# Designing a minibinder against YcfA from Stella humosa

The target was the putative RNA binding protein YcfA (HicA-like mRNA interferase family) from Stella humosa.

Target sequence: MKKGRDIVAVLLAHGFVLVRQKGSHRQYRAEIKGALRLVTLSCADNDEPAPGTLAAIVRQSALDRALFR

Starting binder: GVEFVAIEENGDYAIEIYKDDEIAYVIIRTNDKDVKEIVKKALKLAKEKGVIRENKDLFLFILLPDGKDIDIWIDKDDGSYTEEEIIEKVLSKL

All structures and outcomes here were computed predictions, and none was confirmed by experiment.

## Step 1: F4->I and Y18->E

This pair of binder mutations ranked worse than the starting design, which stayed as the incumbent. Both removed an aromatic ring, from the first and second strands respectively. Neither design could be placed reliably on the target, so there were no contacts to explain the drop.

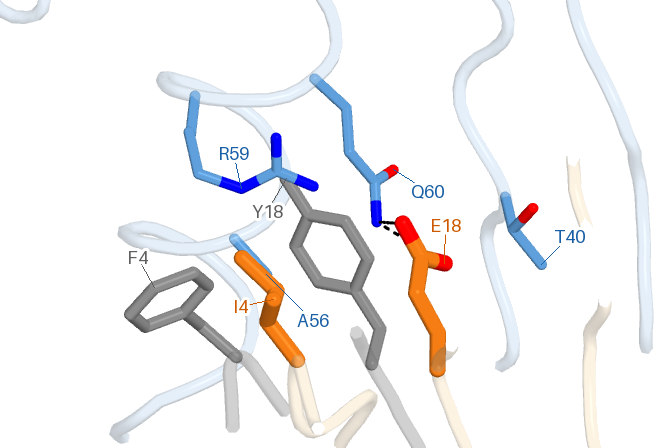
F4->I and Y18->E near target T40, A56, R59 and Q60, with old side chains gray, new ones orange and target residues blue. Dashes in these pictures mark polar contacts in a single prediction; a bond that most other predictions lack is treated as absent in the text.

## Step 2: L63->I and G67->M

The double mutant ranked better and became the incumbent. Where the parent had no dependable pose, binder I63, on the fourth strand, now rested against target L36. In the following loop, M67 lay across target E31, A35 and L36 and made a backbone hydrogen bond to target R29. Nonpolar side chains plausibly suited the patch around L36, though neither mutation could be credited alone.

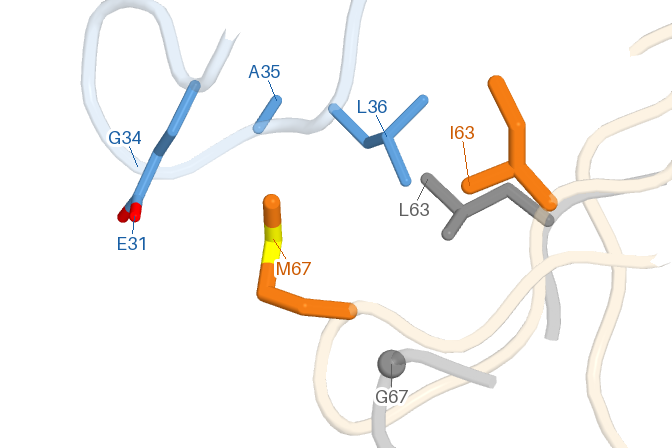
G67->M and L63->I with target E31, G34, A35 and L36.

## Step 3: E16->K

Lysine here ranked worse and was dropped. Binder E16, on the second strand, had only grazed target R59, yet the mutant no longer docked convincingly. Putting a positive charge beside an arginine was a likely liability.

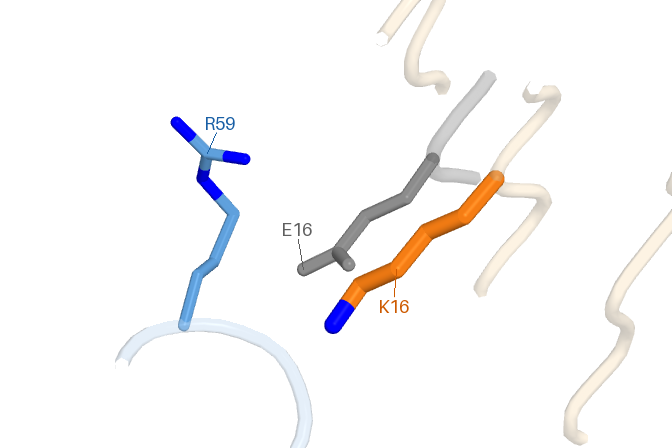
E16->K beside target R59.

## Step 4: V2->H and W73->E

Together these ranked about level with the incumbent and were not kept. Binder V2 had touched target T40, with a backbone hydrogen bond to S42, whereas histidine both touched and hydrogen-bonded to T40. On the fifth strand, binder W73 had leaned on target R20 and K22, and glutamate formed a salt bridge with K22 instead. Binder D75 lost its own bridge to that lysine, so gains and losses may have cancelled.

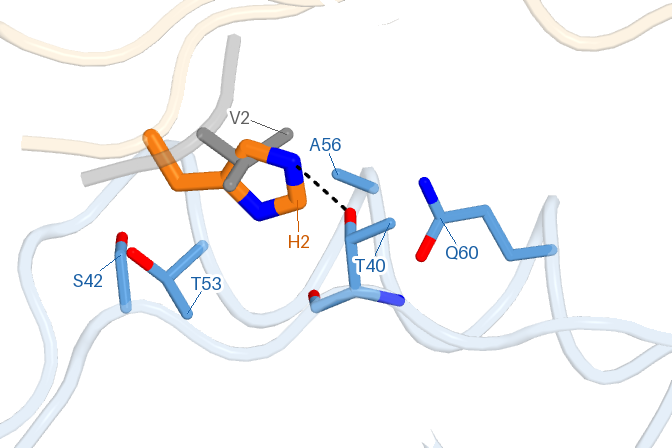
V2->H among target T40, S42, T53, A56 and Q60.

## Step 5: E16->M

The design ranked worse with methionine, so glutamate stayed. The light contact with target R59 gave way to an uncertain pose. Since a neutral side chain also fell short, repulsion could not be the whole story for lysine, and the negative charge itself probably helped.

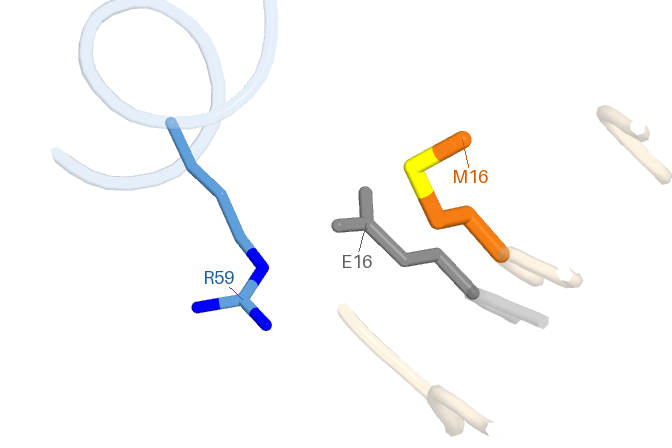
E16->M next to target R59.

## Step 6: Y18->G

Removing this side chain left the ranking about the same, and the incumbent stood. Binder Y18 had covered A56, R59 and Q60 on a target helix, while glycine made no lasting contact. Its neighbors may have compensated: binder F4 shifted from target R59 to Q60, E16 formed a salt bridge with target R59, and D20 hydrogen-bonded to target S42.

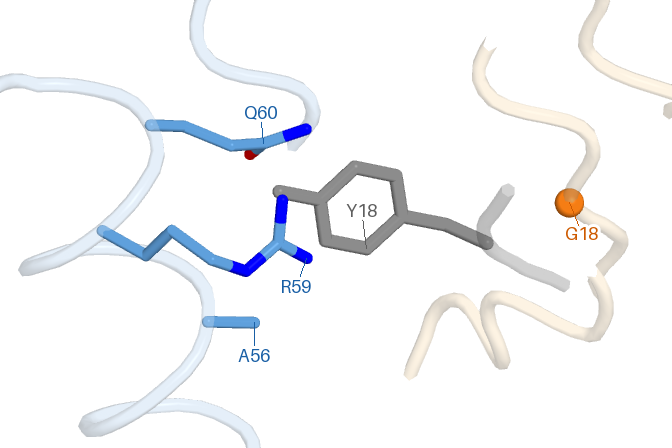
Y18->G facing target A56, R59 and Q60.

## Step 7: K68->R

This swap ranked much like the incumbent and was set aside. On the binder's fifth strand, lysine and arginine alike only brushed target L36, and both offered a long, positive side chain. A new hydrogen bond between binder Y25 and target H25 brought no clear benefit.

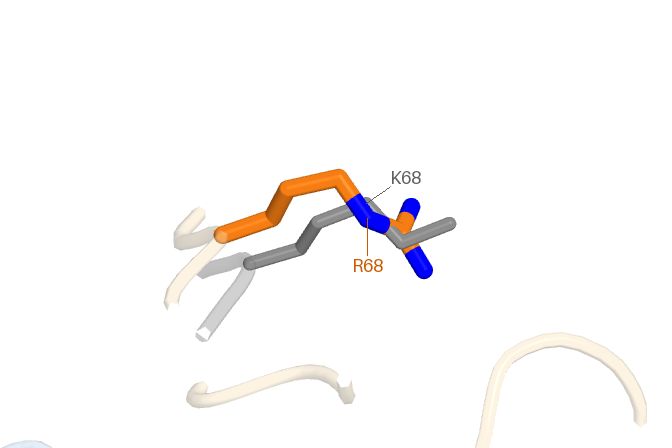
K68->R, with no target residue near enough to draw.

## Step 8: Y18->F and E22->D

These two conservative mutations ranked worse and were discarded. Binder Y18 had sat against target A56, R59 and Q60, and the loop residue E22 against target H25. With the tyrosine hydroxyl gone and the acid shortened, the pose became unreliable. Either change, or both, could have been responsible.

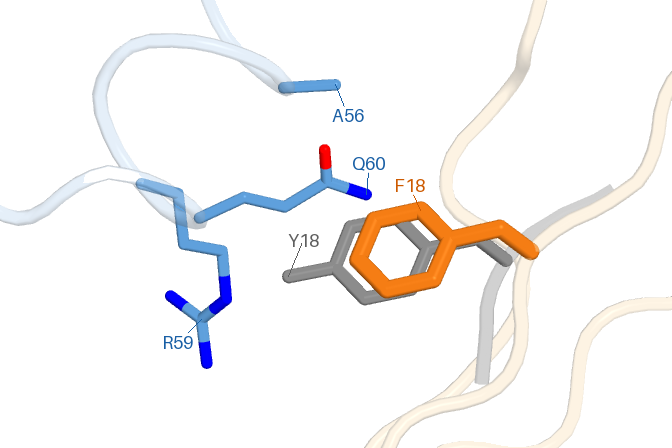
Y18->F with target A56, R59 and Q60.

## Step 9: Y18->E

On its own, this mutation ranked far worse and was rejected. The binder's contacts with target A56, R59 and Q60 were replaced by no trustworthy pose at all. Glycine had been tolerated, so losing the ring was not a sufficient explanation. A carboxylate may have been costly to bury near A56, even with R59 close by.

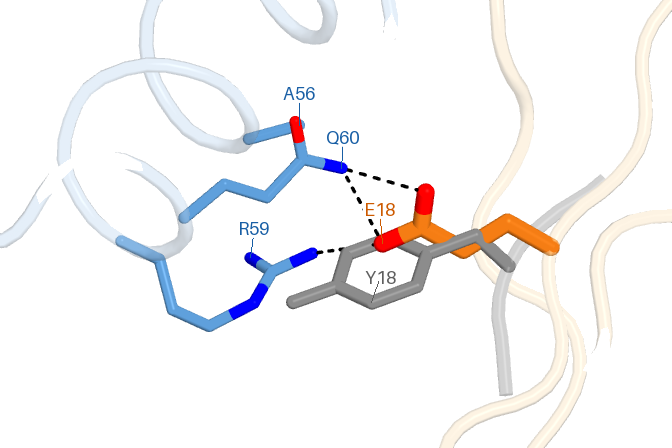
Y18->E against target A56, R59 and Q60.

## Step 10: D57->W

Tryptophan ranked worse, leaving the incumbent in place. Binder D57, on the fourth strand, had formed a salt bridge with target K22, and the mutant had no settled position on the target. The lost charge pair or the added bulk could have accounted for that.

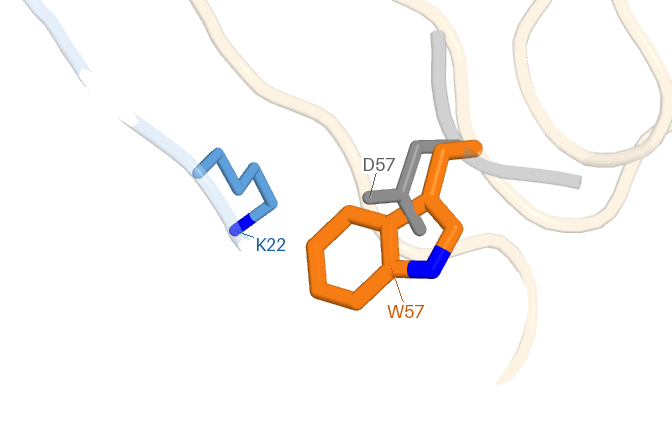
D57->W near target K22.

## Step 11: V2->H

Tested alone, histidine ranked about even with valine and was not adopted. It kept the contact with target T40 and the backbone hydrogen bond to S42, added hydrogen bonds to T40's side chain and backbone, and reached target T53. The extra polar contacts perhaps only repaid the cost of displacing water.

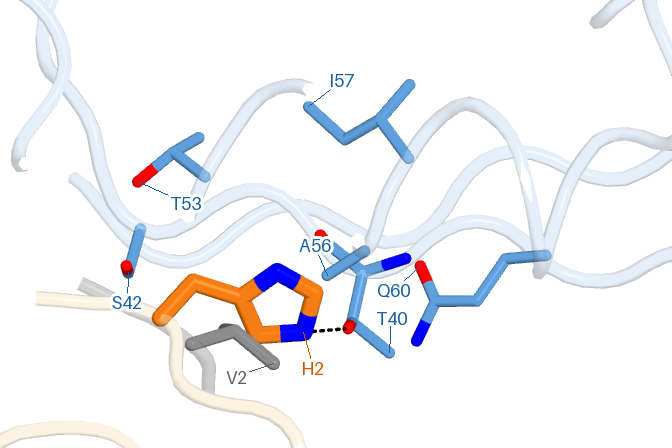
V2->H surrounded by target T40, S42, T53, A56, I57 and Q60.

## Step 12: R29->I

The mutant ranked worse, and arginine was retained. Binder R29, on the third strand, had looked awkward beside the like charge of target R37, but it also hydrogen-bonded to the backbone of target L36. Isoleucine's side chain could not supply such a bond, which may be why the pose became doubtful.

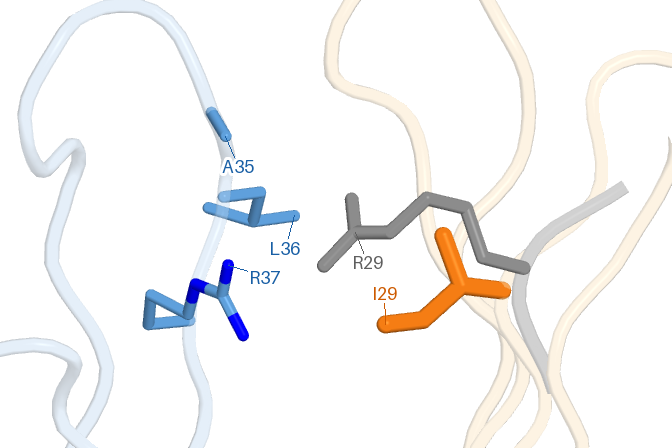
Binder R29->I beside target A35, L36 and R37.

## Step 13: E16->R and F61->L

This combination ranked far worse and went no further. Binder E16 had been just within reach of target R59, while F61, on the fourth strand, had pressed against target L36 and L38. The mutant lacked a credible pose. Charge reversal fitted the earlier results at position 16, and leucine offered less nonpolar surface, but their shares could not be separated.

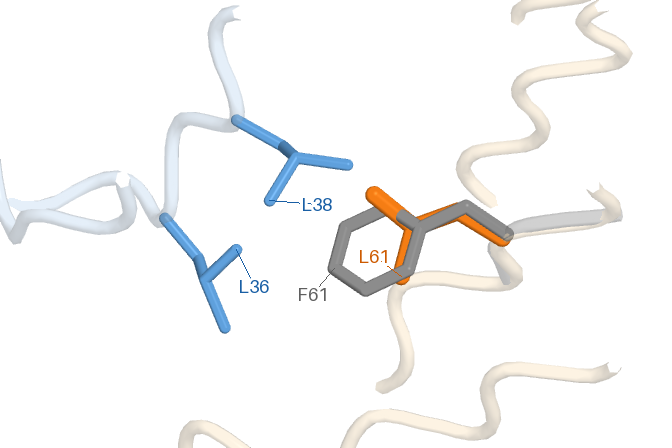
F61->L near target L36 and L38, with the variant overlaid on the earlier design's pose.

## Step 14: I23->L

With leucine the design ranked far better, and it took over as the incumbent. Both isomers, on the binder's third strand, touched target H25. Around them, binder D20 gained a hydrogen bond to target S42, E22 traded its H25 contact for a hydrogen bond to target S24, and W73 reached target H25. Moving the side chain's branch point may have let this region seat more comfortably. The salt bridge from binder D57 to target K22 disappeared, suggesting it was dispensable here.

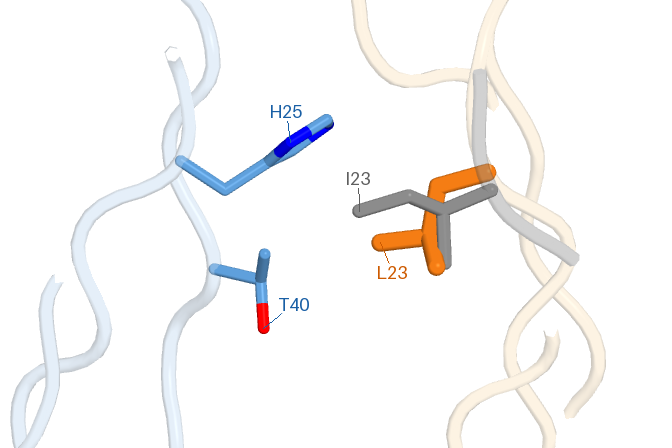
I23->L with target H25 and T40.

## Step 15: L58->F

The ranking hardly moved, and the mutation was left out. Neither side chain at this fourth-strand position made consistent contact with the target. Elsewhere, binder E16 settled against target R59 and D75 against target K22, while binder R29 lost its hydrogen bond to target L36 without an evident net penalty.

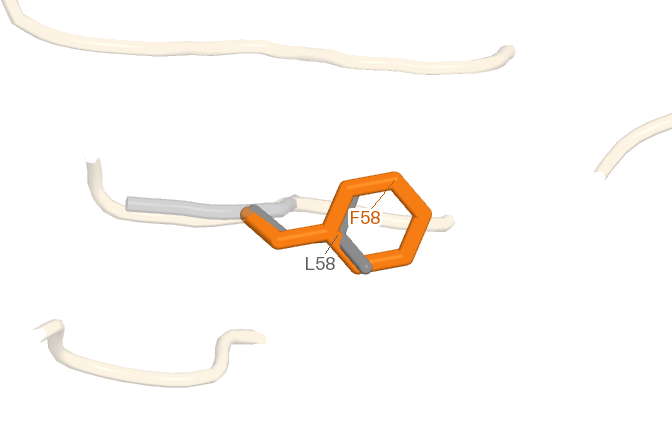
L58->F, with no target residue within drawing range.

## Step 16: R29->A

Alanine ranked far worse and was not carried forward. As with isoleucine, binder R29's hydrogen bond to the target L36 backbone was gone and the docking was uncertain, despite removal of the charge near target R37. Because step 15 had lost that bond harmlessly, arginine's length or its role within the binder probably mattered too.

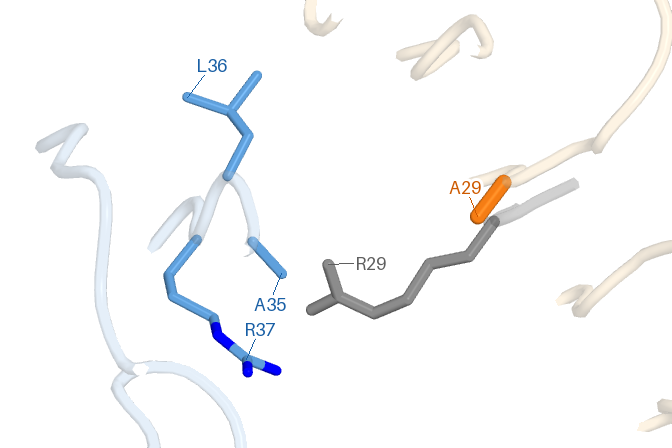
Binder R29->A alongside target A35, L36 and R37.

## Step 17: F59->W

The larger ring ranked far better, giving a new incumbent. Binder F59, on the fourth strand, had contacted target Q27 and L38, whereas tryptophan lay against target R20 and K22. A broad, electron-rich indole suits such long cationic side chains, which may explain the gain. Across the interface, binder V2 picked up target T53 and A56, and F4 picked up A55. Some contacts were given up, including that of binder W73 with target R20.

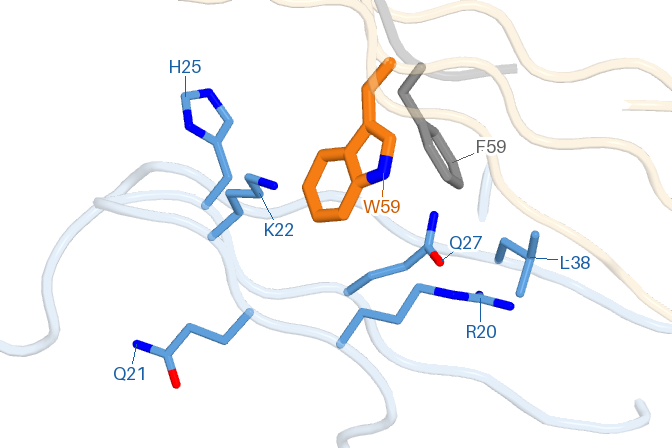
Binder F59->W among target R20, Q21, K22, H25, Q27 and L38.

## Step 18: K68->A

Trimming the lysine ranked far worse, so it stayed. Binder K68 had only skimmed target R29 and L36, and alanine made no steady contact, too small a local change to explain the drop. Farther away, binder V2 lost target T53, and F4 lost A55 and A56. Since arginine had been tolerated, a long positive side chain may have helped indirectly, by supporting the binder's shape or orientation.

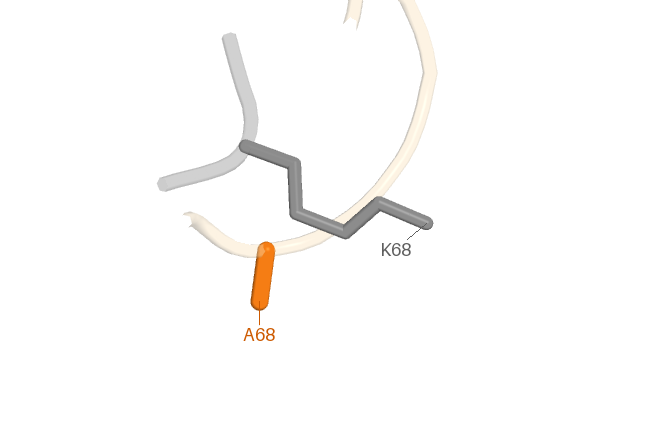
K68->A, with no target residue close enough to show.

## Step 19: Y18->S

Serine ranked far worse, and the incumbent held. Binder Y18 had rested on target A56 and Q60, and the mutant could not be positioned with confidence. Like glutamate, serine put a polar group where the ring had been. The contacts did not explain why glycine had been tolerated, although that was in an earlier incumbent.

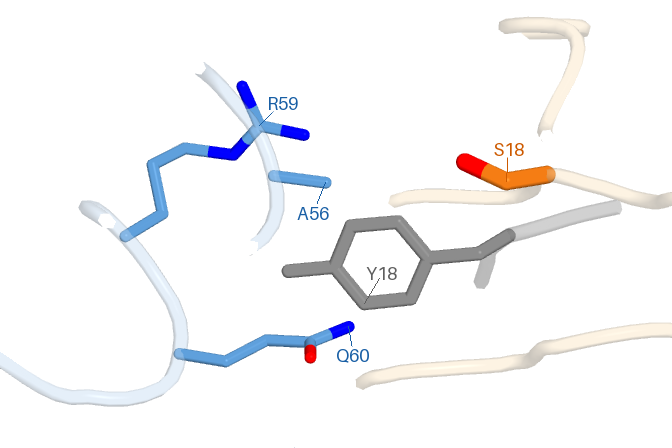
Y18->S opposite target A56 and Q60, with R59 also shown.

## The final design and what the target wants

The best design was the incumbent from step 17, carrying L63->I, G67->M, I23->L and F59->W. It ranked far better than the start, and its interface was predicted with confidence.

Final binder: GVEFVAIEENGDYAIEIYKDDELAYVIIRTNDKDVKEIVKKALKLAKEKGVIRENKDLWLFIILPDMKDIDIWIDKDDGSYTEEEIIEKVLSKL

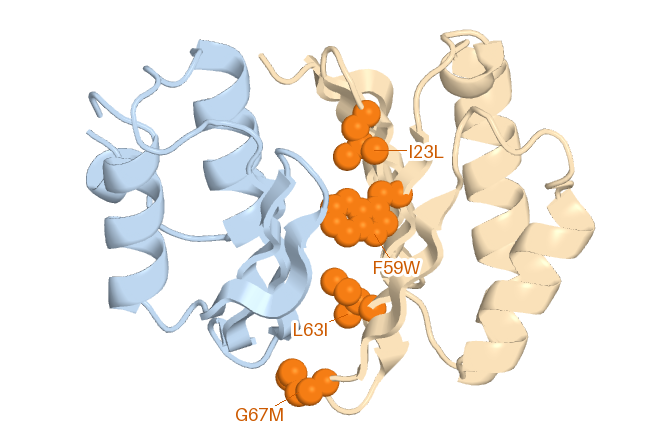
The final complex, with the target pale blue, the binder pale orange and the side chains changed from the start as orange spheres.

The predictions favored nonpolar cover for target L36 and L38, provided by binder F61, I63 and M67, the last two tested only together. The clearest individual gains came from leucine at binder position 23, against target H25, and tryptophan at 59, against target R20 and K22. The model also paired binder D69 and D71 with target R20, D69 with target R29, and binder D20 and E22 with target S42 and S24, though none of these was mutated alone.

Along the target helix from T53 to Q60, the favored design used binder V2, F4 and Y18 for surface contact, with E9 and E16 forming salt bridges to target R59. The predictions preferred an acid at binder position 16, arginine at 29 and a long basic residue at 68. They argued against methionine or lysine at 16, glutamate or serine at 18, isoleucine or alanine at 29, tryptophan at 57 and alanine at 68. Extra hydrogen bonds at position 2 earned nothing, while residues with only light contacts were often predicted to be costly to replace.